The target is small ribosomal subunit protein bS16, from Bacteria candidate phyla.

Target sequence: MVRIRLQRIGRKNSPSYRIVVMPQQKKRDGKFLEKLGNYDPTRKVYSLDKERYDYWISTGAQPSERVEKLASGQAQGYTLQDNI

Starting nanobody, numbered sequentially along the chain: QVQLQESGGGLVQAGGSLRLSCAASEHLDDNYIMGWFRQAPGKEREFVAAINLSSGRTYYADSVKGRFTISRDNAKRTQYLQMSSLKPEDTAVYYCAAVRRYYSSGTGDYYQYWGQGTQVTVSS

Predicted starting complex, target first:
Amino acid sequence: MVRIRLQRIGRKNSPSYRIVVMPQQKKRDGKFLEKLGNYDPTRKVYSLDKERYDYWISTGAQPSERVEKLASGQAQGYTLQDNI
Amino acid sequence: QVQLQESGGGLVQAGGSLRLSCAASEHLDDNYIMGWFRQAPGKEREFVAAINLSSGRTYYADSVKGRFTISRDNAKRTQYLQMSSLKPEDTAVYYCAAVRRYYSSGTGDYYQYWGQGTQVTVSS
């Protein structure tokens, strides 16, 4: 099973995340199949490669609730930005 | 609520062609993704093909690229999987599936609706 989830990369008081495709059974070691974007909850911005996201969804990958809200435009107050 | 019914499966010789159909019990709007999956005995179910109804984009597993084509009729109640250059390795039960884009189903597969499956057998 494959998941689409947030991978934390920011500091303790400045959280930042990658949006990544990962195997469900893999230990958390920073390794992922594909990076789809970034998510910055402090600035309320995100980036998402919608074509690659849609591909993985089409294969049956399970997105986390936060990722799905970002992808669907249902994350209130968040702005899509291609350069992050 | 959405019910999917596959048809068109059968026995075919290697190198042959088959067209599978998937009929939906109600109209699926452009927010849906429709897909085909297959499962051979003793193996996990695997992705075959999908079509995003809003963009018209199609997606294929590497094992079927160039041989299979997914399409949908203008009424948007039936989708098709045209299979060509069939191999014994394509032998499986084929399932039609659908999901409304950006719908969270909780745990499990992202695809929400599934048909009962149709058997495809490719003899050598």
């Amino acid at each position: 099973m494959v998941r689409i989830r947030l991978q934390r990369i920011g500091r303790k008081n400045s959280p930042s995340y990658r949006i990544v495709v990962m195997p469900q059974q893999k230990k958390r070691d920073g390794k992922f199949l594909e990076k789809l974007g970034n998510y910055d909850p402090t600035r309320k911005v995100y980036s998402l490669d919608k074509e690659r996201y849609d591909y993985w969804i089409s294969t049956g990958a399970q997105p986390s609730e936060r990722v799905e809200k970002l992808a669907s435009g249902q994350a209130q107050g968040y702005t899509l930005q291609d350069n992050i | 609520q959405v019910q999917l019914q596959e048809s068109g499966g059968g026995l075919v010789q290697a190198g042959g062609s088959l067209r599978l159909s998937c009929a939906a019990s109600e109209h699926l709007d452009d927010n849906y993704i429709m897909g085909w999956f297959r499962q051979a005995p003793g193996k996990e179910r695997e992705f075959v093909a999908a079509i995003n109804l809003s963009s018209g984009r199609t997606y294929y597993a590497d094992s079927v690229k160039g041989r299979f084509t997914i399409s949908r009729d203008n009424a948007k109640r039936t989708q098709y999987l045209q299979m060509s250059s069939l191999k014994p390795e394509d032998t499986a039960v084929y399932y039609c599936a659908a999901v409304r884009r950006y719908y969270s189903s909780g745990t499990g597969d992202y695809y929400q609706y599934w048909g009962q499956g149709t058997q495809v057998t490719v003899s050598s």

Every structure and outcome here comes from a computer prediction, and none has been measured in the lab.

Round 1 tries Y102E in the binder's CDR3 loop. Basically, this swap pushes predicted binding sharply downward. The original tyrosine hydrogen-bonds to target K50 and rests against target A71 and S72, while the glutamate variant can't be placed reliably. One possible reason is repulsion from the target's nearby E68. The starting design remains the current lead.

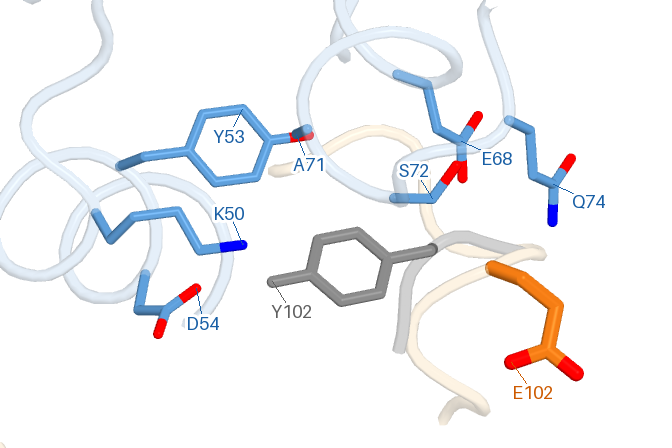
Y102E on the earlier pose near target K50, E68, A71 and S72, with the old side chain gray, the new one orange and target residues blue. Each close-up shows one of several predicted models, with close polar atoms joined by dashes; the text goes by what most predictions agree on, which may be fewer bonds.

Round 2 pairs Y59L in CDR2 with G108N in CDR3. The modelled interaction loses a great deal of strength against the current lead. Binder Y59 lies across target D54, Y55 and S58, while binder G108 only grazes target M1 and Q62. Leucine may cover that helix less well than a flat ring, but the variant's placement is uncertain and either swap could be responsible.

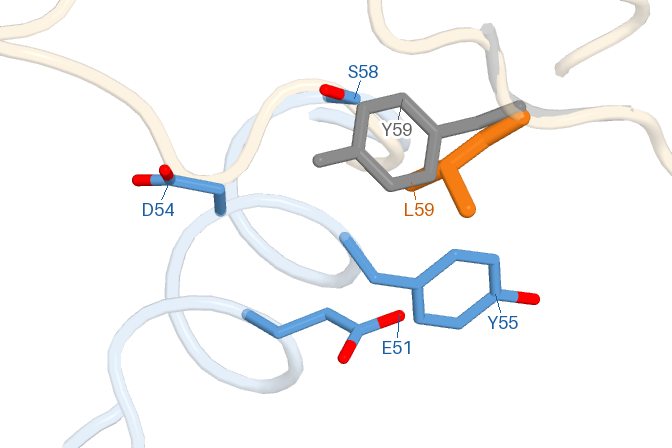
Y59L on the earlier pose, beside target D54, Y55 and S58.

Round 3 tests Y102L. Predicted engagement of the target wanes steeply, and no dependable binding mode emerges. Leucine is uncharged, so repulsion can't be the whole story at this position. Its branched, oily side chain may be a poor match for the partly polar surface around target K50 and S72.

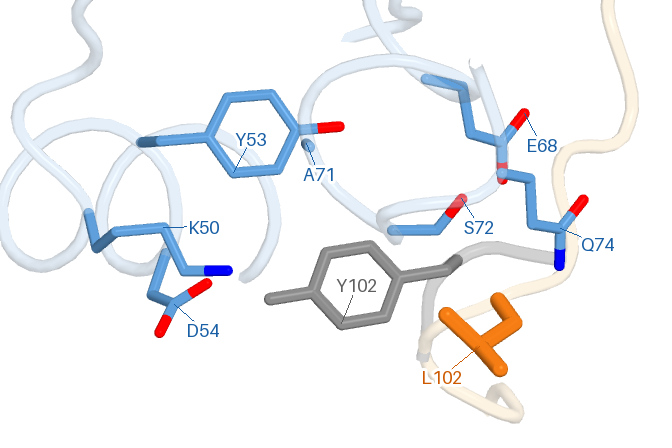
Y102L on the earlier pose, near target K50, A71 and S72.

Round 4 makes two CDR3 swaps, G106P/D109E. For this variant, we'd expect binding to be far weaker than the current lead's. Both original residues merely brush target Q62, and the new complex is too uncertain to read, so contacts don't explain the drop. Proline might restrict the loop's shape, though it isn't tested alone.

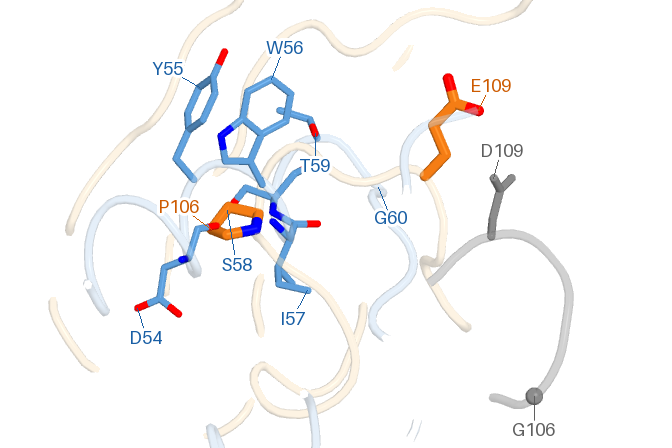
G106P/D109E on the earlier pose, with target residues D54 through G60.

Round 5 removes a side chain with Y102G. The swap has essentially no effect on predicted binding, and the current lead stays. Glycine gives up the tyrosine's contacts and just skims target E68. Binder R57 also loses its packing with target E51, and binder Y110 its hydrogen bond to target E68. The ring at 102 thus looks dispensable, suggesting that glutamate and leucine bring problems of their own.

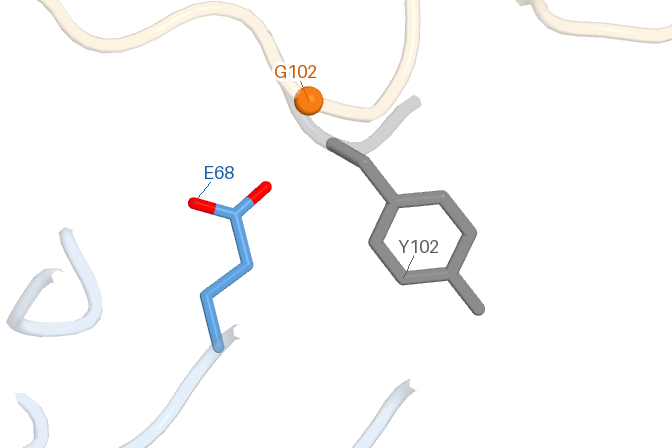
Y102G near target E68, with the old binder laid onto the new pose.

Round 6 combines Y102D/S104F. Basically, the pair pushes predicted binding a long way downward, leaving no trustworthy pose. Aspartate again puts an acid near target E68, and a bulky phenylalanine could disturb the backbone hydrogen bond from binder S104 to that same residue. The two effects can't be separated.

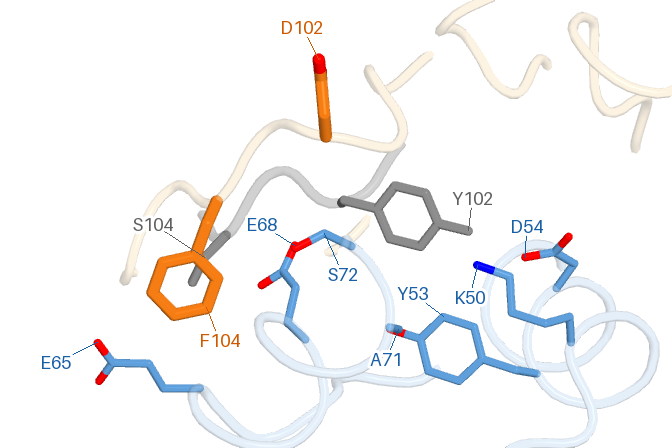
Y102D/S104F on the earlier pose, near target K50, E65, E68 and S72.

Round 7 tries S105G in CDR3. The modelled interaction gains strength over the current lead. Serine and glycine both make only glancing contact with target Q62, and packing is lost between binder R57 and target E51 and between binder Y102 and target A71. Contacts don't account for the gain, but glycine may let the loop bend more comfortably. S105G is carried forward.

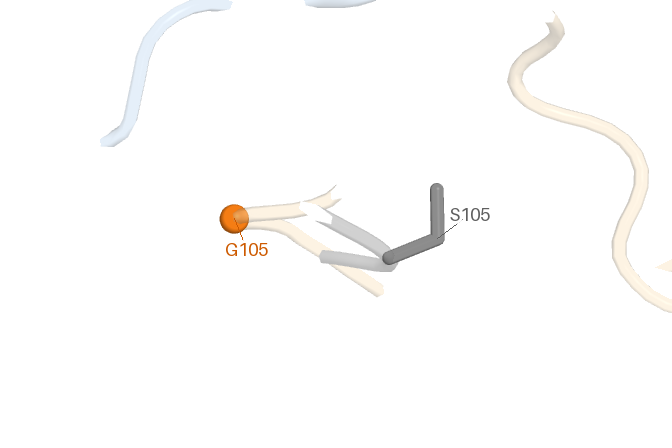
S105G with the old binder laid onto the new pose and no target residue close enough to draw.

Round 8 introduces Y110M. Predicted engagement of the target wanes. In the current lead, this CDR3 tyrosine nestles against target I57 and the loop from G60 to P63, with hydrogen bonds to target G60 and E68. Methionine keeps only the packing with target G60, Q62 and P63. Small contacts come and go elsewhere, but losing the broad ring and its hydroxyl is the likely cost.

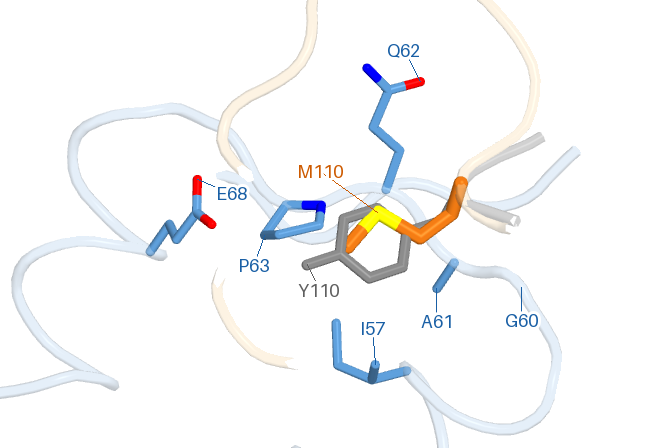
Y110M among target I57, G60, Q62, P63 and E68.

Round 9 trims two side chains with I33V/Y103F. For this variant, we'd expect binding to be much weaker than the current lead's. Binder I33, in CDR1, lightly touches target I57 and S58, and binder Y103 just reaches target E68. Such faint contacts don't explain why the variant no longer docks convincingly.

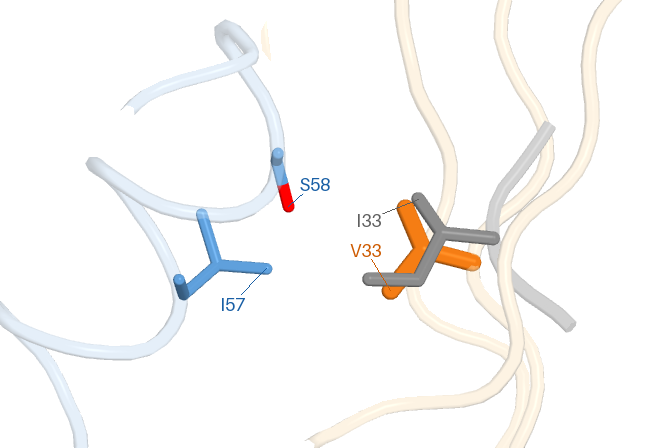
I33V beside target I57 and S58.

Round 10 tests Y103W/Y110R. Together, the swaps weaken predicted binding. Both new residues reach target E68, tryptophan through a backbone hydrogen bond and arginine through a salt bridge. However, position 110 now leans only on target G60, and binder A50 loses its packing with target S58. The new polar links apparently don't repay the lost surface contact.

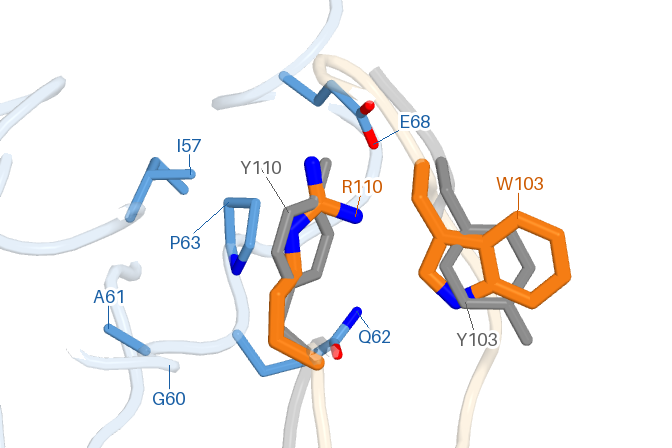
Y103W/Y110R with target I57, G60, P63 and E68.

Round 11 brings V99I/Y102R to CDR3. Basically, the pair pushes predicted binding upward. Binder V99 has no steady target contact, whereas the larger isoleucine reaches the hydrophobic target I57. Arginine trades the tyrosine's contact with target S72 and backbone hydrogen bond to target E68 for a salt bridge with E68, despite the target's positive K69 close by.

The pose also shifts. Binder I33 settles against target I57, binder D109 hydrogen-bonds to target Y53, and binder Y110 withdraws from target I57 and G60. Neither swap can take the credit alone, and both join S105G in the current lead.

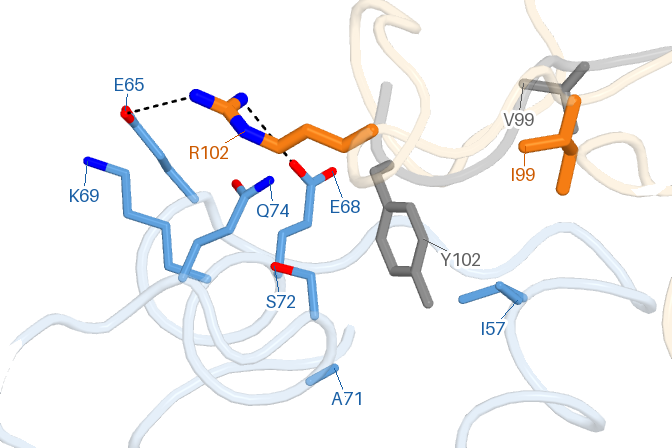
V99I/Y102R near target I57, E68, K69 and S72.

Round 12 tries D109L/Y110Q. The modelled interaction loses much of its strength against the current lead, with no clear docking arrangement. By now binder Y110 is peripheral, while binder D109 sits among target Y53, I57, P63 and E68, hydrogen-bonding to Y53. Leucine's side chain can't make that bond, so it is the likelier culprit, though this pair doesn't prove it.

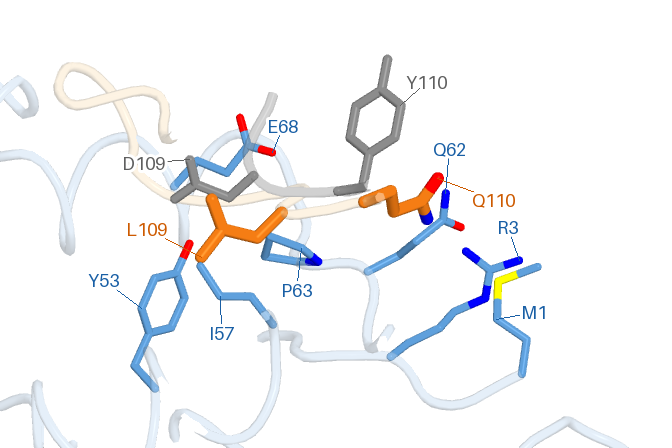
D109L/Y110Q on the earlier pose, near target Y53, I57, P63 and E68.

Round 13 makes the single swap Y59M. Predicted engagement of the target falls off sharply, and the binder's position becomes uncertain. The tyrosine lies against target Y55 and S58. Methionine is hydrophobic too, so this patch seems to call for something more particular, probably a flat, rigid ring.

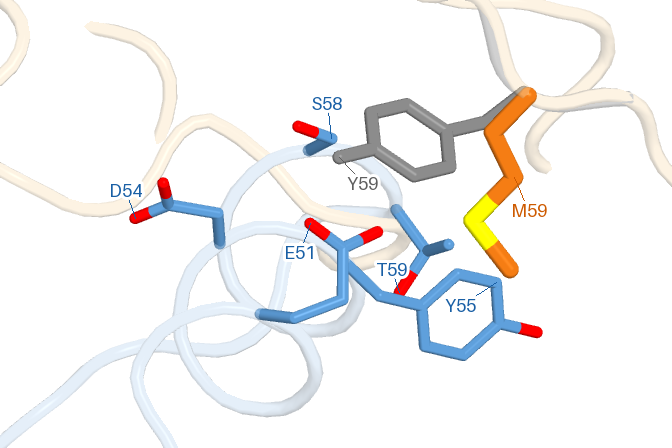
Y59M on the earlier pose, beside target Y55 and S58.

Round 14 tests G108S. For this variant, we'd expect binding to be on par with the current lead's. Glycine and serine both just skim target E68, suggesting room for a small side chain but little for it to do. The swap isn't kept.

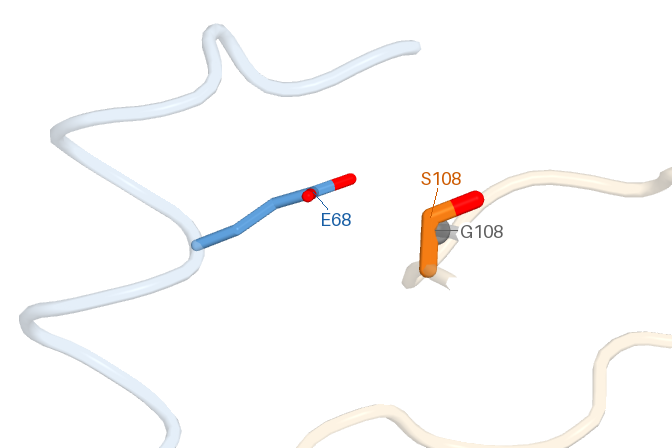
G108S next to target E68.

Round 15 replaces two CDR3 tyrosines with Y103P/Y111N. The swaps greatly weaken predicted binding, and no reliable complex results. Binder Y103 rests on target S72, while binder Y111 covers target S58 and G60 and hydrogen-bonds to the S58 backbone. Asparagine is probably too short for that job, and proline may also distort the loop.

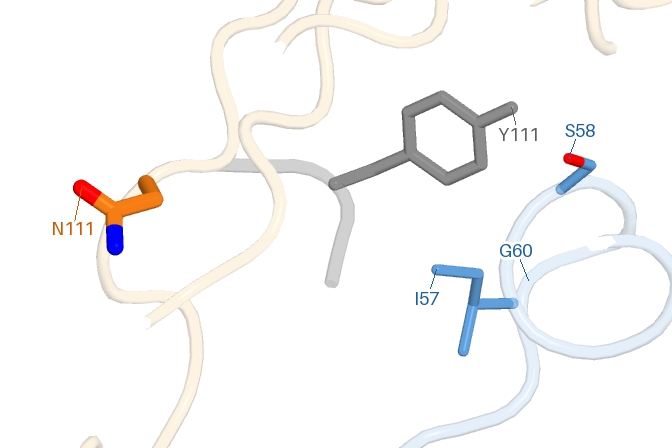
Y111N on the earlier pose, near target I57, S58 and G60.

Round 16 combines Y59L/Y110V. Basically, this pushes predicted binding far downward, without a credible pose. Binder Y110 only brushes target Q62 and E68, so suspicion falls on losing the Y59 ring from target Y55 and S58. That fits the other replacements at 59, although valine may contribute.

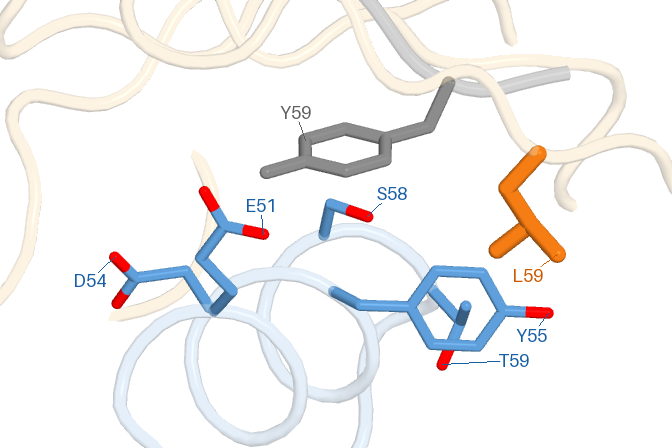
Y59L beside target D54, Y55 and S58.

Round 17 tries N52Y in CDR2. The modelled interaction loses strength against the current lead. Asparagine hardly reaches target D54, whereas tyrosine presses against it and hydrogen-bonds to its backbone. But the pose shifts: binder Y59 picks up target E51, while binder I33 and I99 both let go of target I57, and I33 also leaves target S58. The local gain seems to cost more valuable packing elsewhere.

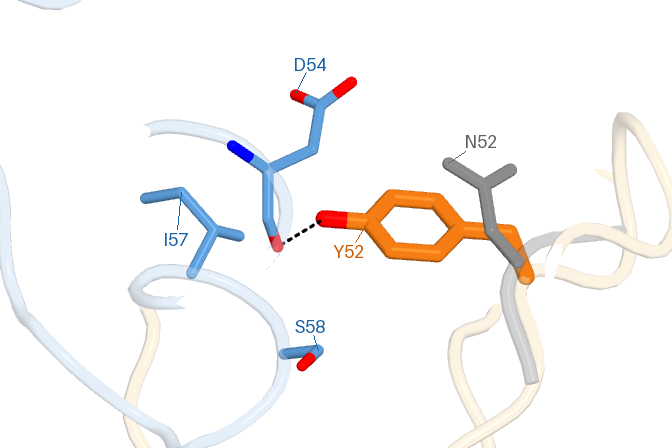
N52Y with target D54, I57 and S58.

The best design overall carries V99I/Y102R/S105G. It is predicted to bind far better than the start, with moderate confidence in the modelled interface.

Final sequence: QVQLQESGGGLVQAGGSLRLSCAASEHLDDNYIMGWFRQAPGKEREFVAAINLSSGRTYYADSVKGRFTISRDNAKRTQYLQMSSLKPEDTAVYYCAAIRRRYSGGTGDYYQYWGQGTQVTVSS

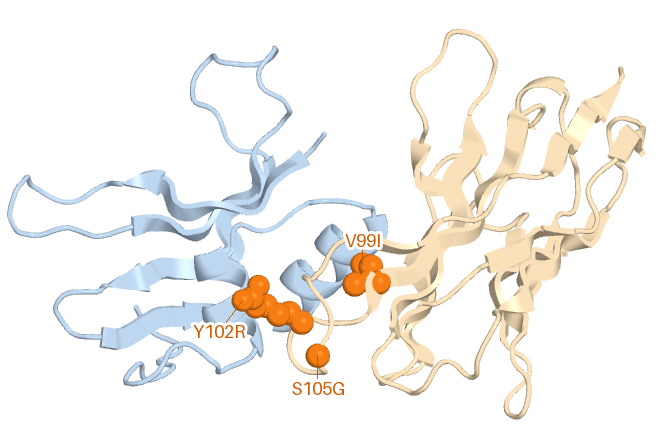
The whole final complex, with the target pale blue, the binder pale orange and the V99I, Y102R and S105G side chains as orange spheres.

So what does this target want? The predictions favor hydrophobic and aromatic cover over the target's stretch from Y55 to G60. Binder I33 and I99 meet target I57, while binder F37, F47, A50, Y59 and Y111 gather around target S58 and T59. The case for tyrosine is clearest at binder position 59, where every variant that replaces it fares far worse.

Around that core, the favored design matches charges and hydrogen bonds. Binder R57, R101 and R102 pair with target E51, D54 and E68, respectively, and binder D109 bonds to target Y53. Glycine is favored at binder position 105, while I99 and R102 are supported only as a pair.

The predictions argue against an acid or leucine at binder position 102, and against added bulk at 52 that pulls the binder off target I57. More tentatively, since these swaps come with partners, they also disfavor prolines at binder positions 103 and 106 and the loss of binder D109 or Y111.